# Nanobody mutations against a bacterial DUF1398 domain-containing protein

Sequence of the target, a bacterial DUF1398 domain-containing protein: MFTLDQINDIHKRLGKQASLPEYLKALNAIGVENYYSFIADGHSEYFGKHNQKIVSPPTHKIFTIADKSSRKSMLKHLSLHEQGKTDYFEMSQGLADSGIEKWAFDTNKMTISYYDKQGHALLVEGIE

Starting nanobody (VHH) binder, numbered sequentially along the chain: EVQLVESGGGLVQAGGSLRLSCVASGITLRGNLNAWYRQPPGNERDWVATIFIGFIRYADSVKGRFTVSRDNAKNTLYLQMNSLEPEDTATYYCWDGRHKIWGQGTLVTVSS

Predicted starting complex, target first:
Amino acid sequence: MFTLDQINDIHKRLGKQASLPEYLKALNAIGVENYYSFIADGHSEYFGKHNQKIVSPPTHKIFTIADKSSRKSMLKHLSLHEQGKTDYFEMSQGLADSGIEKWAFDTNKMTISYYDKQGHALLVEGIE
Amino acid sequence: EVQLVESGGGLVQAGGSLRLSCVASGITLRGNLNAWYRQPPGNERDWVATIFIGFIRYADSVKGRFTVSRDNAKNTLYLQMNSLEPEDTATYYCWDGRHKIWGQGTLVTVSS
């Protein structure tokens, strides 16, 4: 059984030497198979075997998630962030306006996915 | 031919700024995990920053001073380095995680 303290310790330890694959492998090694970050308030959910679930606290005030999603709008906001034109919170507001509820790491498949409120994956990318 | 080519290094006084570029050829950077590393003289190669779709991370030593970005239309990775300190002196390398390739590096020297 993994704990939030173990997850936070991995973050601290790898924050100086983190390749993203190394971080995800460390999470997998303690039993975390999926890691979701929710756009509305920035809280995270960590899932493992035997239906284990751990929830981290919110990190910001509530953004309203649009009911209708737009893949085009989502990709625009991700691109602006990649170009350095927006910070994380500005990007997150744009994703919320685009109808994106959460993004998720799959530590077994080594992927990131962006989901709307209906559970549709609008973007799936390999991390390696 | 697949390669990453860094540029923009040079000599700069402490407190100054430089912008490094890493141009990819033979591969497309879009969607890939890319990173900057640096190797100070006589030391190991240290991680500096990572960029991936919606995910940007920095080493504690550069957080707030360095900014990584990527222009997919130009197939180019950037590192904006502000408030440079002598401890930032190193050869800077770009990395593409999908293809597991390094650039040849660009030297940055920060003088007192």

All structures and binding effects here are computed rather than measured, and they may be mistaken.

## 1. p.Ala59Phe

After p.Ala59Phe, the predicted affinity for the target is lower. In the starting design, the first baseline, Ala59 of CDR2 only grazes target Lys16. With phenylalanine, the binder cannot be placed reliably, which suggests that this edge of the interface accommodates a large ring poorly.

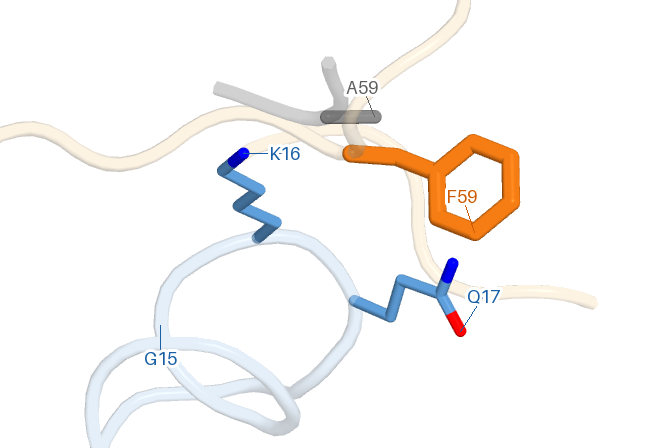
p.Ala59Phe near target Gly15, Lys16 and Gln17, with the old side chain gray, the new one orange and target residues blue. Only one of the repeated predictions is pictured each time, with dashes for its possible hydrogen bonds; the text counts only contacts that most of the models share.

## 2. p.Leu33His

Incorporating p.Leu33His is expected to reduce affinity. Leu33 in CDR1 rests against target Leu20 and Pro21, both nonpolar. The histidine candidate has no dependable bound structure; a flat, polar ring is probably a poorer match for this patch than leucine.

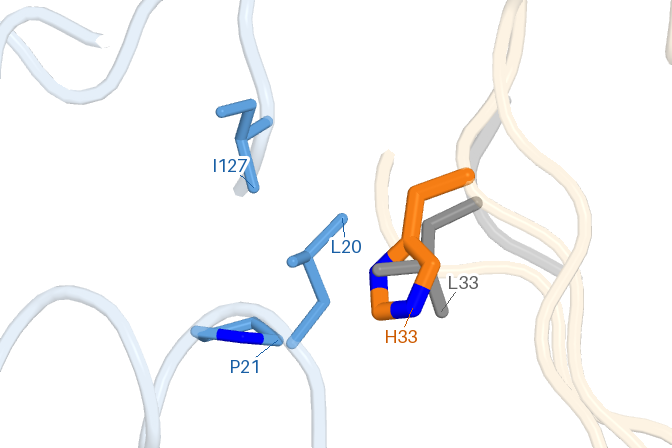
p.Leu33His beside target Leu20, Pro21 and Ile127.

## 3. p.Gly54Tyr

The mutation modeled here is p.Gly54Tyr, and it appears to impair binding severely. Gly54 in CDR2 lies at the limit of contact with target Leu78, His81, Met91 and Tyr114. No convincing complex emerges with tyrosine, whose ring may be too large for the space among them.

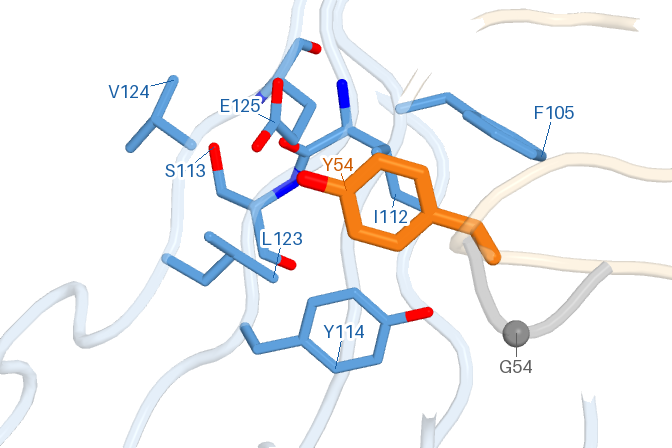
p.Gly54Tyr overlaid on the baseline pose, with target Phe105, Ile112, Tyr114, Leu123 and Glu125 among the residues drawn.

## 4. p.Gly97Asn

For p.Gly97Asn, the computed effect is strongly favorable for binding. Gly97 in CDR3 merely brushes target Glu128, whereas asparagine forms a hydrogen bond to the backbone of target Ile127. Its amide plausibly anchors CDR3 to the target's C-terminal tail, which glycine has no side chain to do. This candidate becomes the baseline.

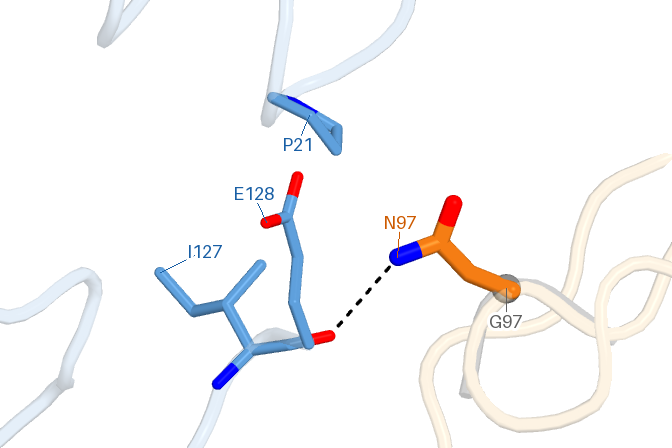
p.Gly97Asn with target Pro21, Ile127 and Glu128.

## 5. p.Ile53Met

After p.Ile53Met, the modeled affinity is lower. Ile53 in CDR2 contacts target Leu78, Leu123 and Glu125, and its backbone hydrogen-bonds to target Tyr114. Methionine trades Leu78 for Ile112, and the backbone bond moves to Glu82.

Elsewhere, binder Trp47 gains contact with target Gly15, but target Glu82 loses its packing with binder Arg70 and its hydrogen bond from binder Asn72. The longer, unbranched side chain seems to shift the loop at a net cost, so Ile53 stays.

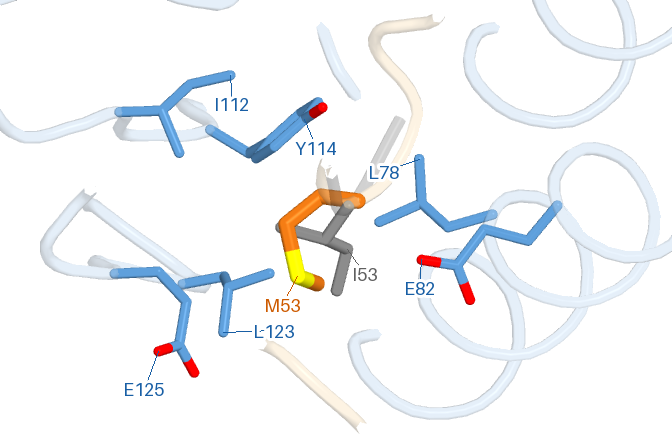
p.Ile53Met among target Leu78, Glu82, Ile112, Tyr114, Leu123 and Glu125.

## 6. p.Ile51Tyr

Incorporating p.Ile51Tyr is predicted to reduce affinity sharply. Ile51 in CDR2 lies against target Glu82, the helix residue that the binder's framework also engages. Tyrosine leaves the binding mode uncertain, possibly because its ring crowds this junction.

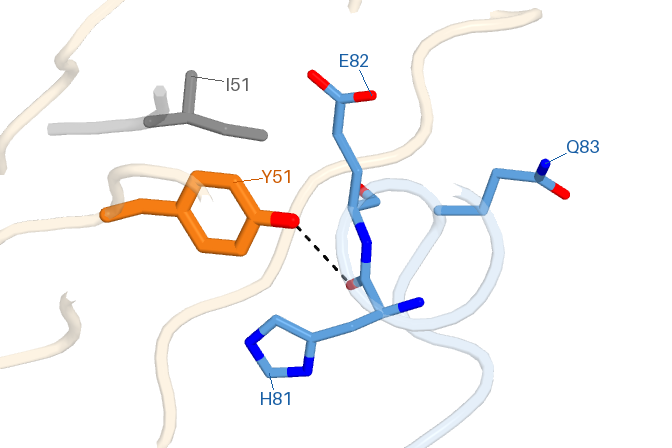
p.Ile51Tyr next to target His81, Glu82 and Gln83.

## 7. p.Phe52Gly

What is modeled in this case is p.Phe52Gly, and it appears to weaken binding greatly. Phe52 in CDR2 covers target Ile112, Glu125, Gly126 and Ile127. Glycine removes the entire side chain, and no reliable complex is obtained. The likely cause is the loss of hydrophobic filling, perhaps compounded by a more flexible loop.

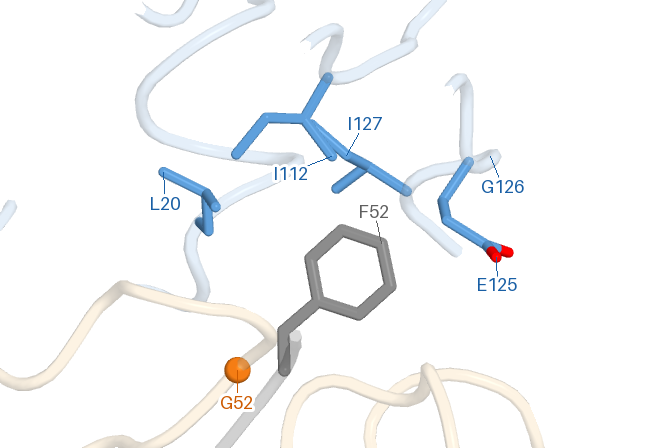
p.Phe52Gly with target Leu20, Ile112, Glu125, Gly126 and Ile127.

## 8. p.Thr50Trp

The predicted effect of p.Thr50Trp is unfavorable for binding. Thr50 in CDR2 scarcely reaches target Ser19 and Leu20, while tryptophan makes full contact with Leu20.

Its neighbors rearrange, however. Binder Ile53 and Phe55 give up target Leu78 and Leu20, respectively, and both meet Ile112. Ile53 also gains a backbone hydrogen bond to target Glu82, which loses its packing with binder Arg70. The indole may displace more useful contacts than it adds, and the baseline is retained.

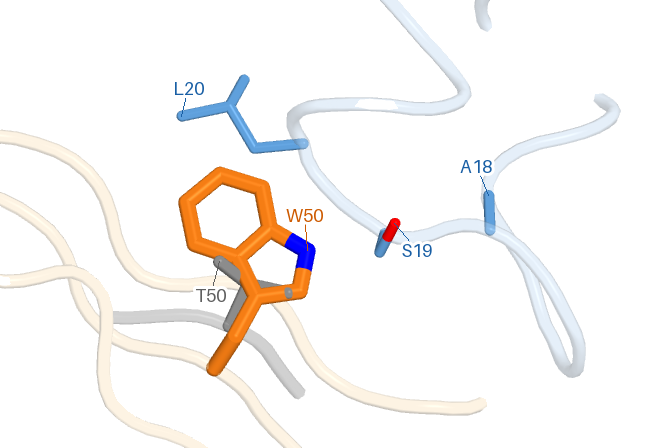
p.Thr50Trp beside target Ala18, Ser19 and Leu20.

## 9. p.Gly31Leu

After p.Gly31Leu, the computed affinity is much lower. Gly31 in CDR1 skims target Glu125 and Gly126, and the leucine candidate has no trustworthy pose. There may be no room for a side chain against this strand, or the loop may need a backbone conformation that glycine adopts more readily.

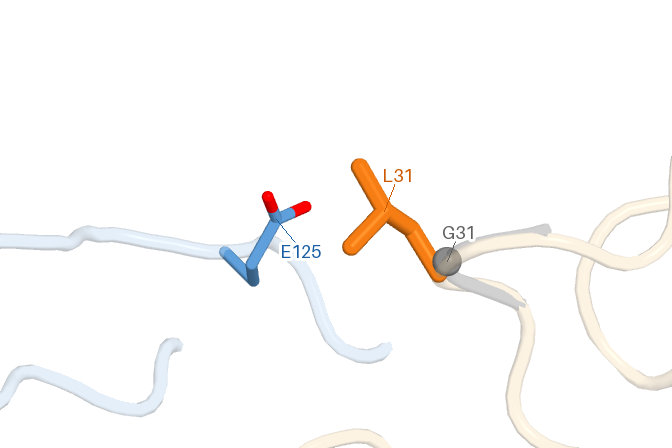
p.Gly31Leu superimposed on the baseline pose, near target Glu125.

## 10. p.Gly54Asn

Incorporating p.Gly54Asn is expected to boost affinity. Where glycine makes only marginal contact, asparagine nestles against target Leu78 and Met91 and hydrogen-bonds to target Tyr114. A compact amide apparently fits a space that tyrosine does not, and finds a polar partner there.

Binder Ile53 loses its own backbone bond to Tyr114, and binder Phe55 moves from target Leu20 to Ile112. Binder Arg57 reaches target Gly15, while Arg70 no longer lies closely against target Glu82. The mutation joins p.Gly97Asn in the baseline.

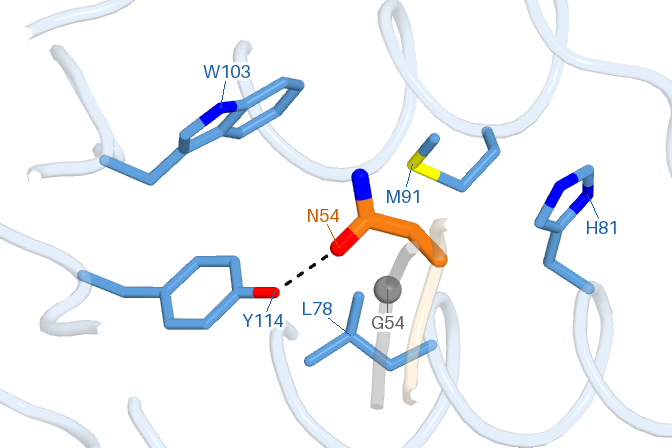
p.Gly54Asn among target Leu78, His81, Met91, Trp103 and Tyr114.

## 11. p.Phe52Leu

This candidate models p.Phe52Leu, which appears to enhance binding. Leucine touches the same target residues as phenylalanine does in the baseline: Leu20, Ile112 and Ile127. Binder Phe55 returns to target Leu20 and leaves Trp103 and Ile112.

Together with the glycine result, this suggests that position 52 needs hydrophobic bulk but not an aromatic ring. The smaller leucine may let Phe55 settle better, although the contacts do not establish this. The mutation is carried forward.

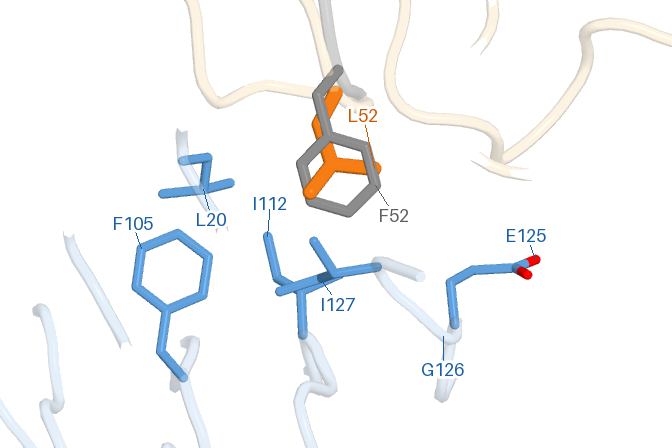
p.Phe52Leu with target Leu20, Phe105, Ile112, Glu125, Gly126 and Ile127.

## 12. p.Arg30Gly

For p.Arg30Gly, the computed effect is roughly neutral for binding. Neither residue at this CDR1 position contacts the target consistently, which probably explains why a large, charged side chain is dispensable. Binder Trp47 loses contact with target Lys16 at no evident cost. The baseline keeps Arg30.

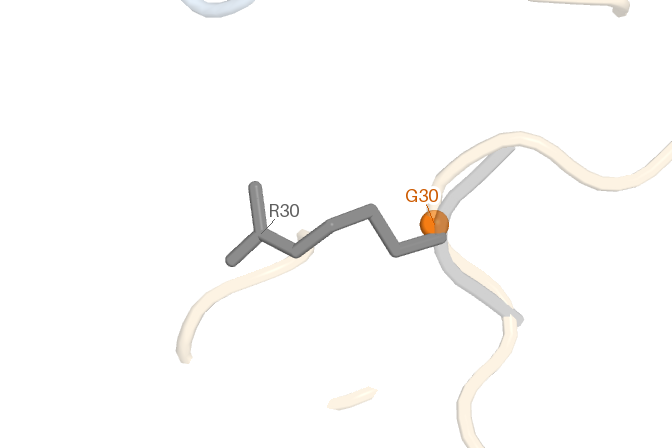
p.Arg30Gly, with no target residue near enough to be drawn.

## 13. p.Arg98Lys

After p.Arg98Lys, the predicted affinity is about the same. Arg98 in CDR3 hydrogen-bonds to the backbone of target Gly126, whereas lysine only grazes target Glu128. That bond may contribute little, or the retained positive charge near the acidic tail may be what matters. The mutation is not adopted.

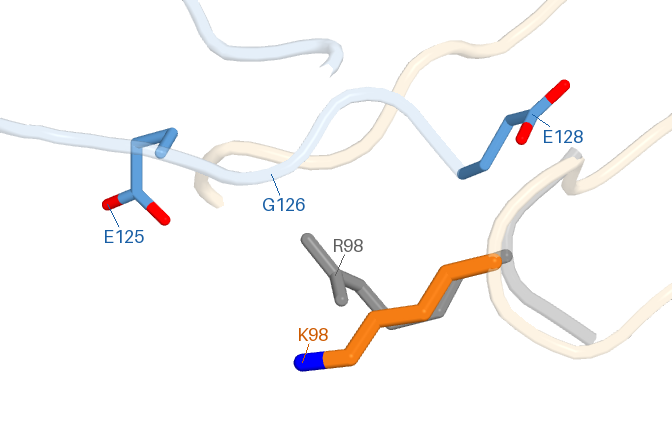
p.Arg98Lys near target Glu125, Gly126 and Glu128.

## 14. p.Asn54Gly

Incorporating the reversion p.Asn54Gly is expected to reduce affinity. Asparagine's close fit with target Leu78, Met91 and Tyr114 fades to marginal contact, and its hydrogen bond to Tyr114 disappears.

Binder Ile53 regains its backbone bond to Tyr114 and shifts its packing from that residue to Leu123. Binder Phe55 meets target Trp103, and binder Arg98 loses its bond to target Gly126. The gains do not appear to compensate, so Asn54 remains preferable with Leu52 present.

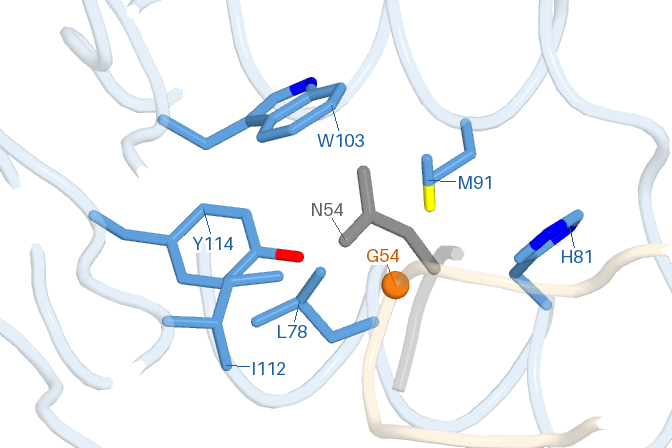
p.Asn54Gly among target Leu78, His81, Met91, Trp103, Ile112 and Tyr114.

## 15. p.Asn97Ser

What is modeled here is p.Asn97Ser, and it appears to impair binding substantially. Serine still hydrogen-bonds to the target backbone, but at Glu128 instead of Ile127. Binder Leu52 also loses target Ile112, and binder Arg98 loses its bond to target Gly126. A hydrogen bond alone therefore seems insufficient: the reach and geometry of asparagine may hold the tail in register with both CDR2 and CDR3.

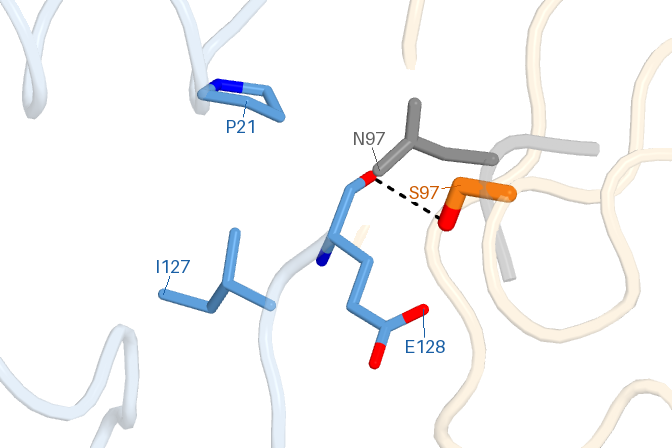
p.Asn97Ser with target Pro21, Ile127 and Glu128.

## 16. p.Leu33Phe

The modeled effect of p.Leu33Phe is strongly unfavorable for binding. Phenylalanine keeps leucine's contacts with target Leu20 and Pro21 and extends to Ala18 and Ser19. The contacts do not account for the decline, though a rigid ring could fit awkwardly while touching more of the surface.

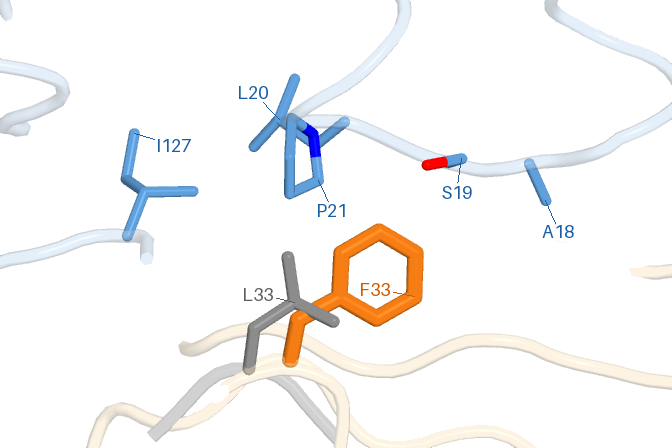
p.Leu33Phe beside target Ala18, Ser19, Leu20, Pro21 and Ile127.

## 17. p.Leu33Met

After p.Leu33Met, the predicted affinity is much lower. Methionine retains target Pro21 but loses Leu20. Binder Phe55 also leaves Leu20 for target Trp103 and Ile112, and binder Arg98 loses its bond to target Gly126. Since histidine, phenylalanine and methionine all fare worse, the site seems to select for leucine's compact, branched shape as well as its hydrophobicity.

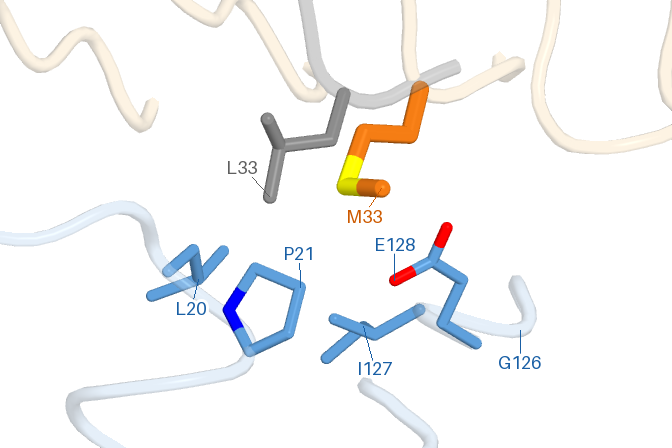
p.Leu33Met with target Leu20, Pro21, Gly126, Ile127 and Glu128.

## 18. p.Ile53Pro

Incorporating p.Ile53Pro is expected to reduce affinity markedly. In this baseline, Ile53 sits against target Leu78, Tyr114 and Glu125, and with proline no credible bound arrangement is found. Proline restricts the backbone and has less reach, so it may distort CDR2 while filling the site poorly.

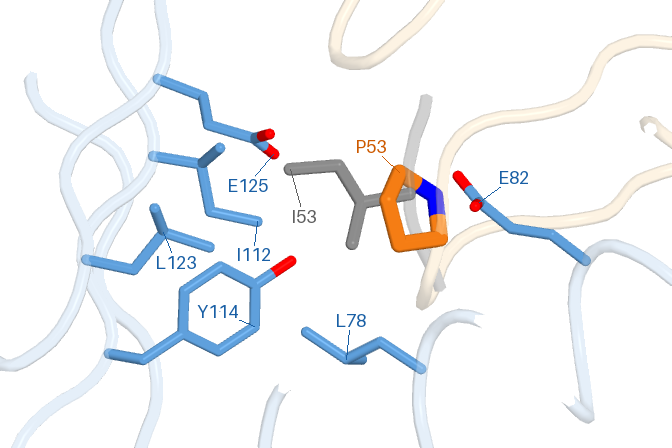
p.Ile53Pro among target Leu78, Glu82, Ile112, Tyr114, Leu123 and Glu125.

## Final design and the target's preferences

The best design overall is candidate 11, p.Phe52Leu + p.Gly54Asn + p.Gly97Asn. It is predicted to bind far better than the starting design, and its interface is modeled with confidence.

Final sequence: EVQLVESGGGLVQAGGSLRLSCVASGITLRGNLNAWYRQPPGNERDWVATILINFIRYADSVKGRFTVSRDNAKNTLYLQMNSLEPEDTATYYCWDNRHKIWGQGTLVTVSS

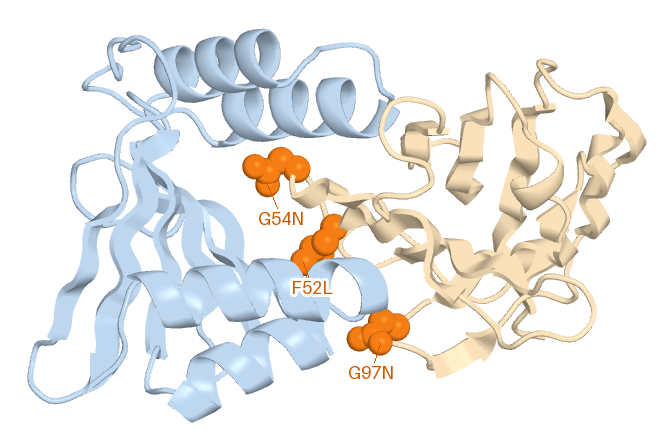
The final complex, with the target pale blue, the binder pale orange and the side chains that differ from the start as orange spheres.

The predictions favor a hydrophobic center built from branched aliphatic side chains. Binder Leu33 covers target Leu20 and Pro21, Leu52 meets target Leu20, Ile112 and Ile127, and Ile53 lies against target Leu78, Tyr114 and Glu125. They also favor asparagine at binder position 54, bonded to target Tyr114, and at position 97, bonded to the backbone of target Ile127.

Several supporting residues are never mutated, so their individual importance is untested. Binder Phe55 contacts target Leu20 and Phe105, and framework Trp47 contacts target Lys16 and Gln17. Framework Ser69 meets target Gln83, while Arg70 and Asn72 hydrogen-bond to target Glu82, with Arg70 adding a salt bridge. Among the tested positions, 30 tolerates glycine and 98 tolerates lysine.

The predictions disfavor the bulky replacements tried at binder positions 31, 50, 51, 54 and 59, along with glycine at 52, methionine or proline at 53, serine at 97 and every tested substitute for Leu33. Overall, they favor closely fitted aliphatic side chains and well-placed amides over added bulk.